Side-chain changes in a minibinder against a Sphingobium DUF192 protein

The target was a DUF192 domain-containing protein from Sphingobium.

Target sequence: MKRKSWLWTASLALLIAASGCRGDAPAAPAARDDGPDAAPTTREGEVQLRITTASGDIRRFQVELAVDDASQQRGLMERTHLDPDAGMLFPYPYPVAASFWMKNTPLPLDLIFIRPDGTIAAILPGEPNDLTPLSAGEAVSGVLEVNRGRAEALGVAPSDKVSWGNCDEAPPAANAWRADRFCPGEAE

Starting binder sequence: NEDVEYFQREFLKQNMPDMEEEFDEFLRRNRDRDLDDEEFLRAFERFLRRHGFSGDYIIIFRQ

All structures and effects on binding were predicted by computer, and none was measured.

The first change was E10D, and its predicted effect was a far looser hold on the target. Glu10, in the binder's first helix, had rested against target Pro133. With aspartate, the binder could not be placed reliably. Aspartate keeps the charge but is one methylene shorter, so reach may have mattered.

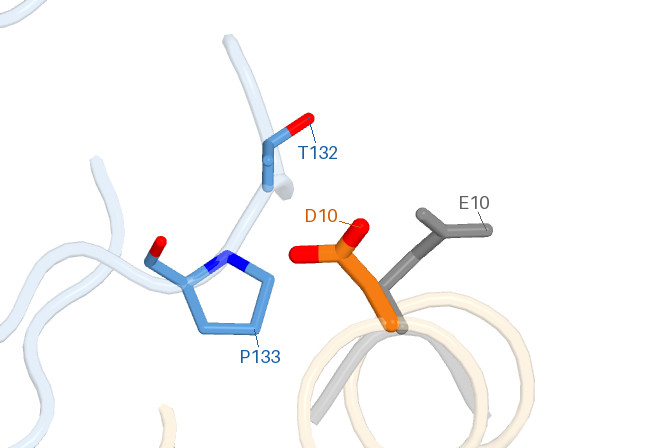
E10D beside target Thr132 and Pro133, with the old side chain gray, the new one orange and target residues blue. Only one of the repeated predictions is pictured each time, with dashes for its possible hydrogen bonds; the text goes by what most predictions agree on, which may be fewer bonds.

In a word, the prediction for R62Y was neutral. Arg62, in the binder's strand, had formed a salt bridge with target Glu145 and touched Gln72, Gly75, Phe90 and Phe100. Tyrosine instead met target Gln73, Met77 and Trp101, while binder Ile59 gained a backbone hydrogen bond to target Ser99. The strand seemed to have slid into a comparable arrangement. The change was not kept.

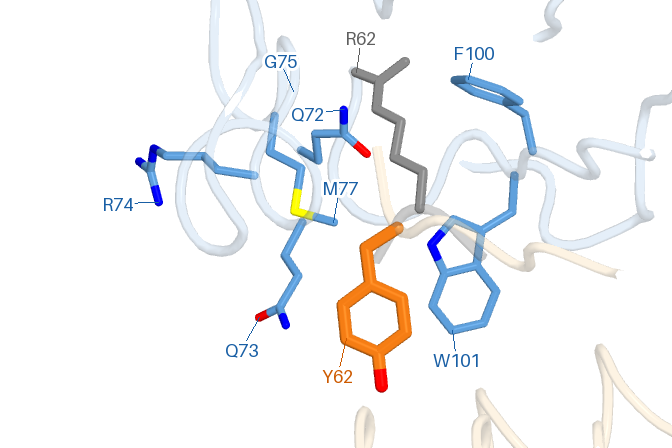
R62Y among target Gln72, Gln73, Met77, Phe100 and Trp101.

Judged against the starting sequence, I58P conferred improved predicted binding. Proline, in the loop before the binder's strand, retained isoleucine's contact with target Tyr94 and its backbone hydrogen bond to Ala97. The binder shifted, and its Arg62 gained a salt bridge to target Asp69 while losing contact with Phe90 and a hydrogen bond to Trp101. Proline restricts the backbone and may have steadied the approach to the strand. This design became the parent sequence.

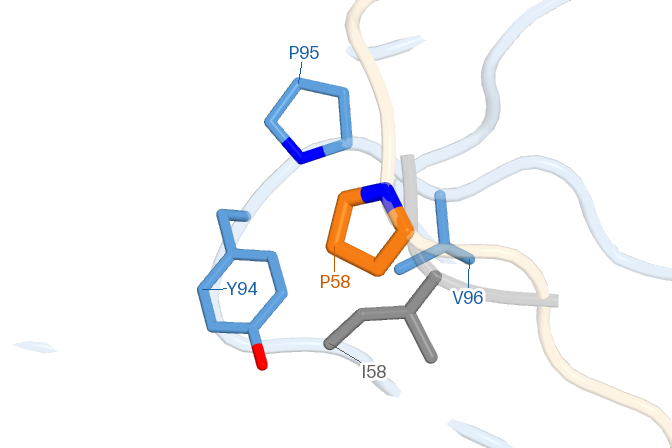
I58P beside target Tyr94, Pro95 and Val96.

Predicted binding under D3Q+Q63F was impaired. Binder Asp3, in the first helix, had paired with target Lys103 and touched Trp101 and Leu131; glutamine kept only Leu131. At the binder's C terminus, phenylalanine lost the hydrogen bond from Gln63 to target Thr105. Either lost polar interaction could have contributed.

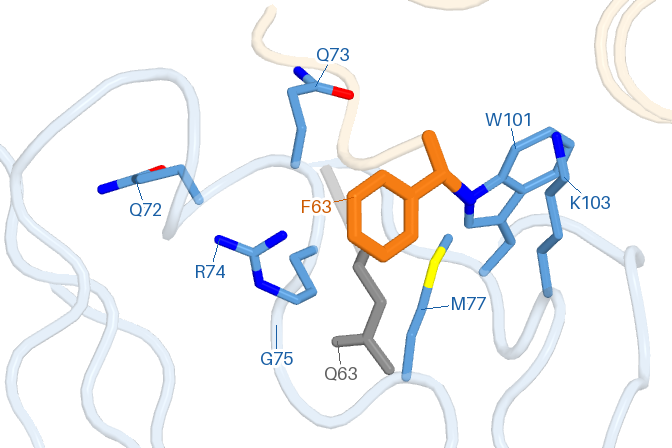
Q63F among target Gln73, Arg74, Met77 and Trp101.

The I60F+Q63Y variant showed poorer computed binding. Binder Phe60 kept the strand's backbone hydrogen bonds to target Ala97 and Ser99 and also reached Tyr94. Binder Tyr63, however, gave up target Arg74, Gly75, Met77 and Thr105, and the binder moved. The larger rings may have suited this stretch poorly, although neither was tested alone.

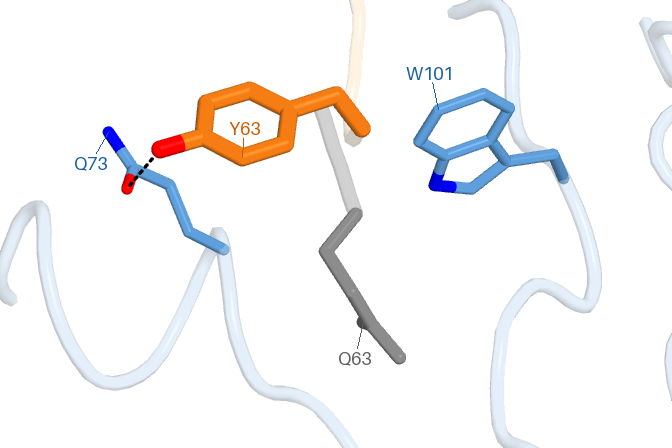
Q63Y beside target Gln73 and Trp101.

With F7L+E38T+Y57M, the modelled hold was far looser, and no dependable complex emerged. Binder Phe7 had lain against target Ser99, Trp101 and Pro133. In the binder's third helix, Glu38 had hydrogen-bonded to target Gln73, close to the like charge of Asp69, while the binder's loop residue Tyr57 had covered target Pro95, Val96 and Ala139. Losing aromatic packing plausibly outweighed any relief of repulsion.

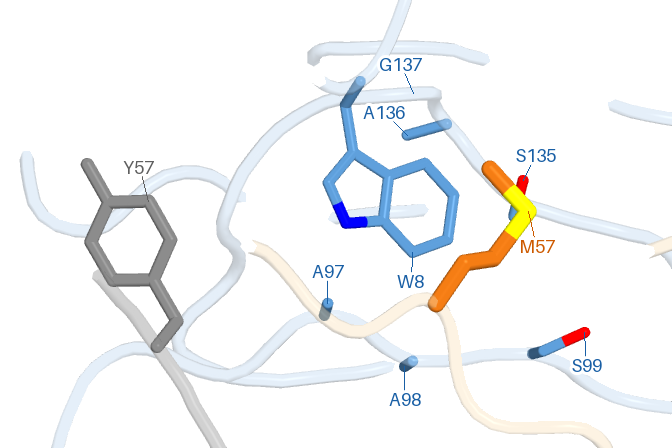
Y57M near target Trp8, Ala97, Ser99 and Ala136.

The computed effect of G55S was best summed up as neutral. Gly55, in a binder loop, had only grazed target Trp6, and serine found no lasting partner. As the binder shifted, target Asp69 lost both its unfavorable neighbor, binder Glu38, and its salt bridge to binder Arg62, effects that perhaps cancelled. The parent sequence was retained.

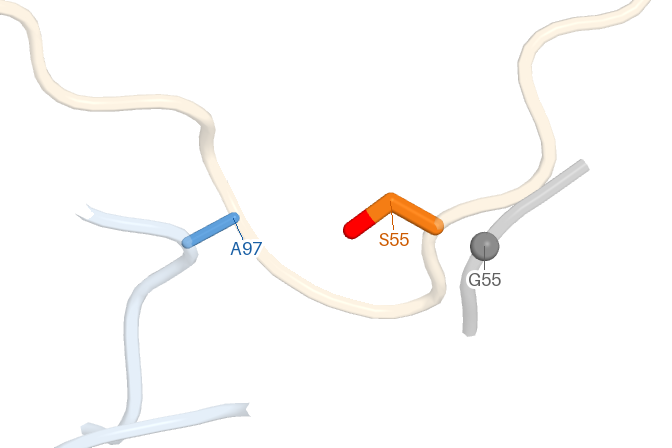
G55S near target Ala97.

Relative to the parent sequence, F7R+G55V diminished predicted binding. Binder Arg7 still touched target Trp101 and hydrogen-bonded to the Ser99 backbone, but no longer met Pro133. Binder Val55 made no stable contact, and the salt bridge from binder Asp37 to target Lys103 disappeared. A flexible, charged side chain was probably a poor substitute for a ring on this largely nonpolar patch.

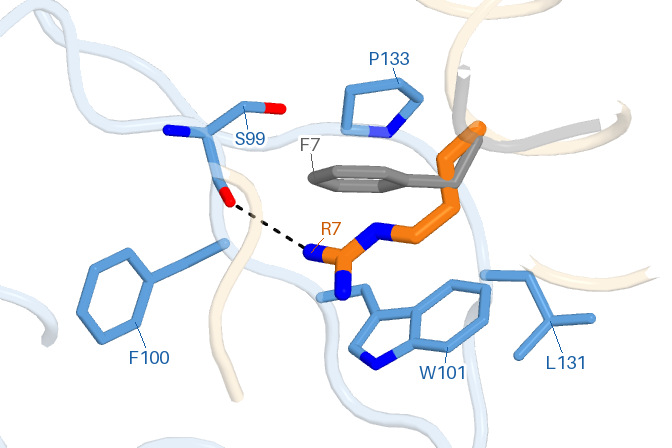
F7R among target Ser99, Trp101, Leu131 and Pro133.

Binding under D3V+F7V was predicted to be severely impaired, with no trustworthy placement of the binder. Valine could offer neither the charge of binder Asp3 to target Lys103 nor the broad face of binder Phe7 to target Trp101. Its branching also suits helices poorly, which may have added to the cost.

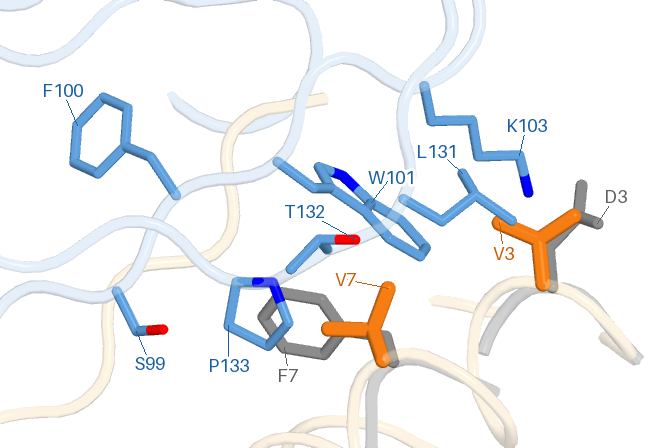
D3V+F7V beside target Ser99, Trp101, Lys103 and Pro133.

The V4F+Y6N+M16W variant showed far poorer predicted binding. In the binder's first helix, Val4 had touched target Trp101 and Tyr6 had touched target Leu131, while Met16 in the following loop had met target Trp6. Crowding or lost nonpolar contact was possible, but the new complex was too uncertain to tell.

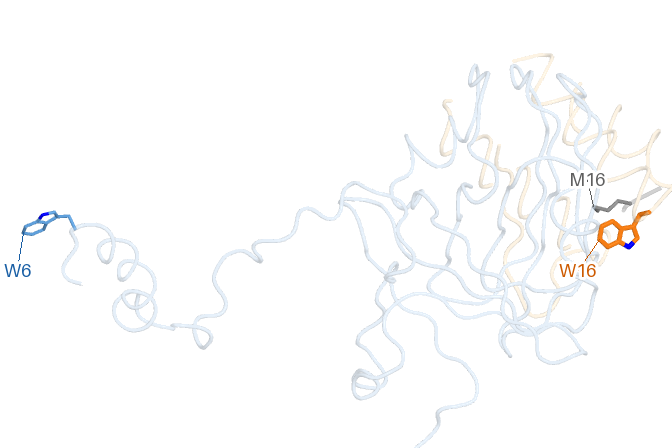
M16W beside target Trp6.

The changes F7L+E22A+F53P left the expected hold far looser, without a credible bound arrangement. Glu22, in the binder's second helix, had scarcely reached target Met1, whereas its loop residue Phe53 had leaned on target Trp6 and Trp8. Every design replacing binder Phe7 had fared worse, suggesting that its ring mattered, though other changes always accompanied its loss.

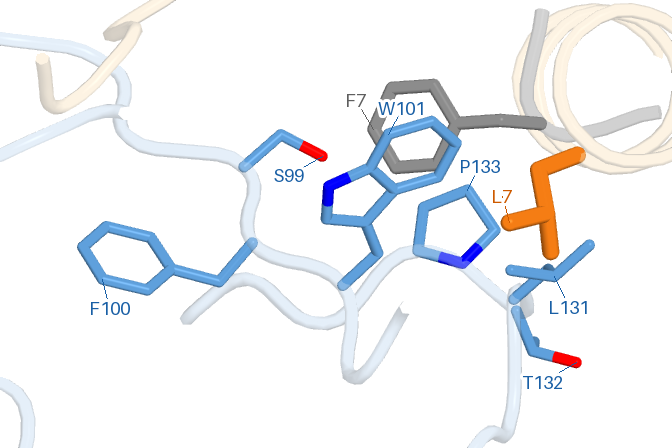
F7L among target Ser99, Trp101, Leu131 and Pro133.

For G55K+I60V, the prediction in a word was better. Binder Val60 kept its packing against target Tyr92 and Val96 and its backbone bonds to Ala97 and Ser99, and added contact with Ala98. Valine favors strands, and its smaller size may have allowed a closer fit. Binder Lys55 had no persistent partner, but a contribution could not be excluded. Both changes joined I58P in the parent sequence.

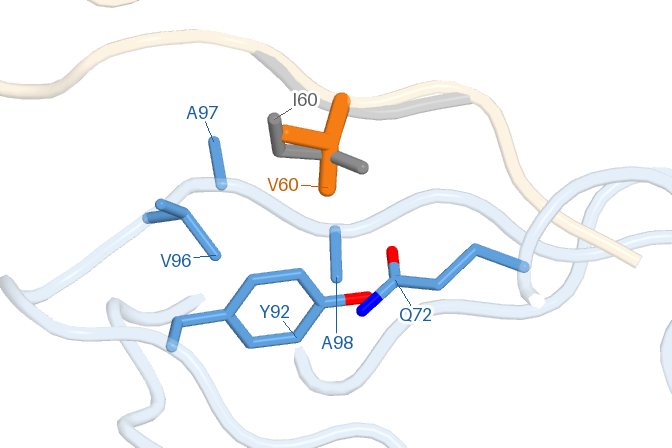
I60V among target Tyr92, Val96, Ala97 and Ala98.

Judged against this new parent sequence, D37E conferred essentially no change in predicted binding and was not kept. Either acid, projecting from the binder's third helix, formed a salt bridge with target Lys103. The flexible lysine presumably accommodated the extra length.

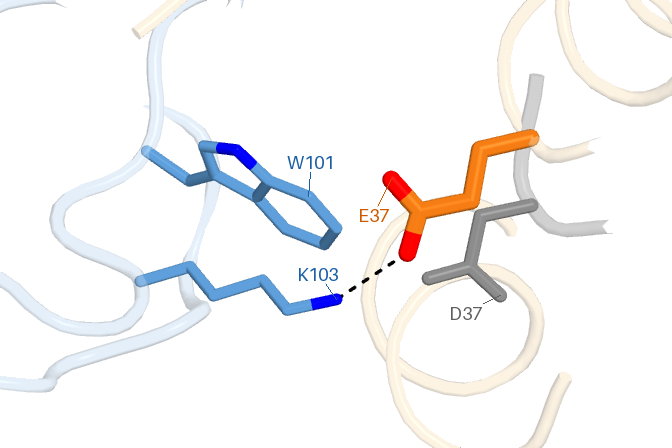
D37E beside target Trp101 and Lys103.

Computed binding under D3E+S54D+Y57W was impaired. Binder Glu3 preserved the salt bridge to target Lys103 but no longer packed against it, and Asp54 in the binder's loop lost serine's faint contact with target Ala97. Binder Trp57 exchanged target Pro95 for Glu138. Farther along, binder Gln63 lost its hydrogen bond to target Thr105, so the changes may have disturbed the seating of the C terminus.

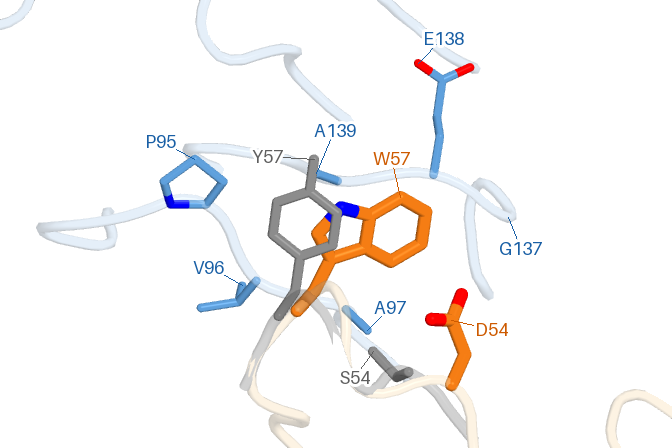
S54D+Y57W near target Pro95, Val96, Ala97, Glu138 and Ala139.

The E10Q+Y57I+Q63N variant showed about the same modelled binding and was set aside. Binder Gln10 still met target Pro133, consistent with length mattering more than charge there. Binder Ile57 traded target Pro95 for Ala97. The binder's shorter Asn63 kept the hydrogen bond to target Thr105, added one to the Lys103 backbone and touched Trp101, but left Arg74 and Gly75. Gains and losses apparently balanced.

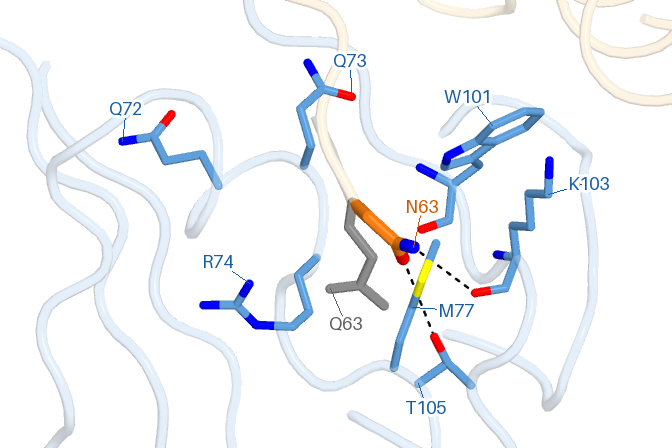
Q63N among target Gln72, Met77, Trp101, Lys103 and Thr105.

For E22P+Y57I+Q63N, the prediction came down to one word: neutral. Although the binder shifted, its Ile57 and Asn63 made the same contacts as in the preceding design. Binder position 22 had no regular contact with the target as either glutamate or proline, and the parent sequence stayed as it was.

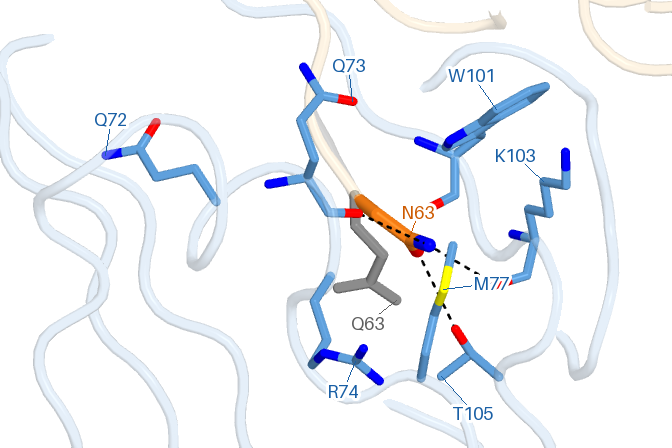
Q63N beside target Gln72, Arg74, Trp101, Lys103 and Thr105.

The next design carried D3E+F11M+R62F, and its predicted hold on the target was far looser. In the binder's first helix, Glu3 kept the salt bridge to target Lys103, and Met11, like the phenylalanine it replaced, lay against target Ser99 and Pro133. Binder Phe62 reached target Tyr92 but could not reproduce arginine's salt bridge to Asp69 or its hydrogen bond to Gln72. The binder moved, and its Asp37, Glu38 and Val60 lost interactions with target Lys103, Gln73 and Ala98, respectively. These losses probably contributed, but R62Y had been tolerated in the starting sequence, so removing the arginine could not be singled out as the cause.

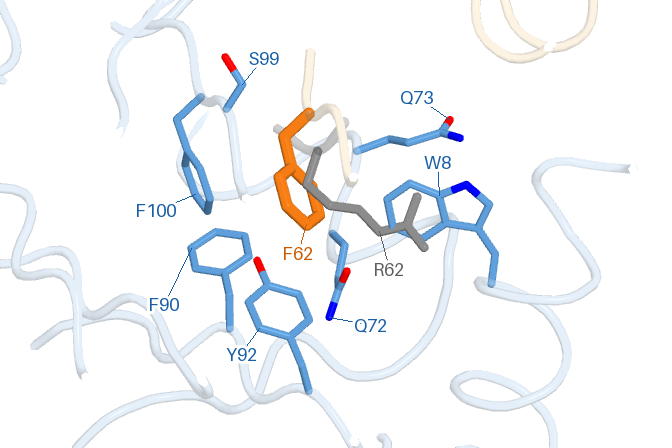
R62F among target Gln72, Phe90, Tyr92, Ser99 and Phe100.

Compared with the parent sequence, E45A+Y57I+Q63N conferred improved predicted binding and was kept. Binder Ile57 and Asn63 repeated their earlier contacts, while a hydrogen bond to target Gln73 was lost from binder Glu38 and gained from the backbone of binder Phe61. The two neutral designs carrying Y57I+Q63N pointed toward E45A, yet binder position 45 did not steadily touch the target before or after. Alanine might have stabilized the third helix, where it sits, but the contacts did not clearly explain the gain.

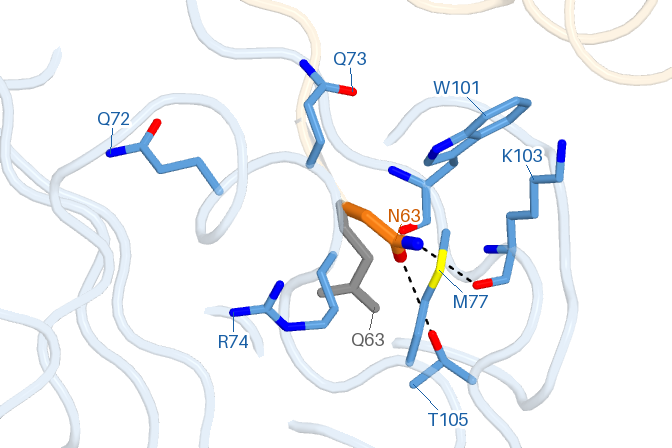
Q63N among target Gln72, Gln73, Met77, Trp101, Lys103 and Thr105.

This last design was the best overall. It carried E45A+G55K+Y57I+I58P+I60V+Q63N, had a confidently modelled interface, and was predicted to bind far better than the starting sequence.

Final binder sequence: NEDVEYFQREFLKQNMPDMEEEFDEFLRRNRDRDLDDEEFLRAFARFLRRHGFSKDIPIVFRN

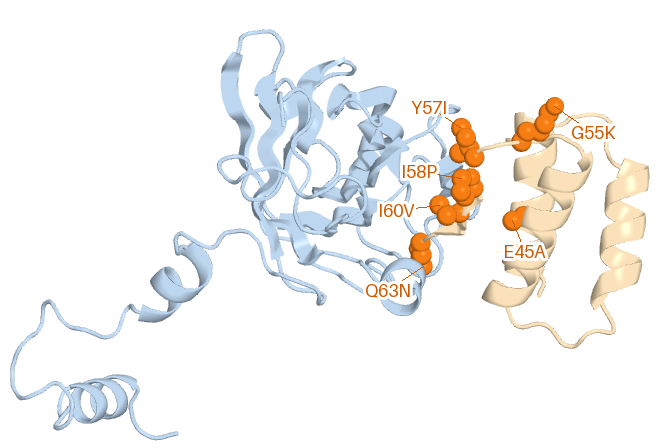
The final complex, with the target pale blue, the binder pale orange and the side chains that differ from the start as orange spheres.

The predictions favored a binder that laid a helix across target Trp101, Leu131 and Pro133 and paired a strand with the target backbone from Ala97 to Trp101. On the helix, they favored keeping Phe7 with its aromatic neighbors Tyr6 and Phe11, and a side chain of glutamate or glutamine length at position 10. Acids at binder positions 3 and 37 complemented target Lys103. In and around the binder's strand, the preferred residues were isoleucine or tyrosine at 57, proline at 58, a compact valine at 60, arginine at 62 to meet target Asp69, and an amide at 63 to hydrogen-bond with target Thr105. The predictions argued against shortening binder Glu10, replacing Phe7, removing the charge at position 3, or placing large rings at 60 and 63, although only the first of these was tested by a single change.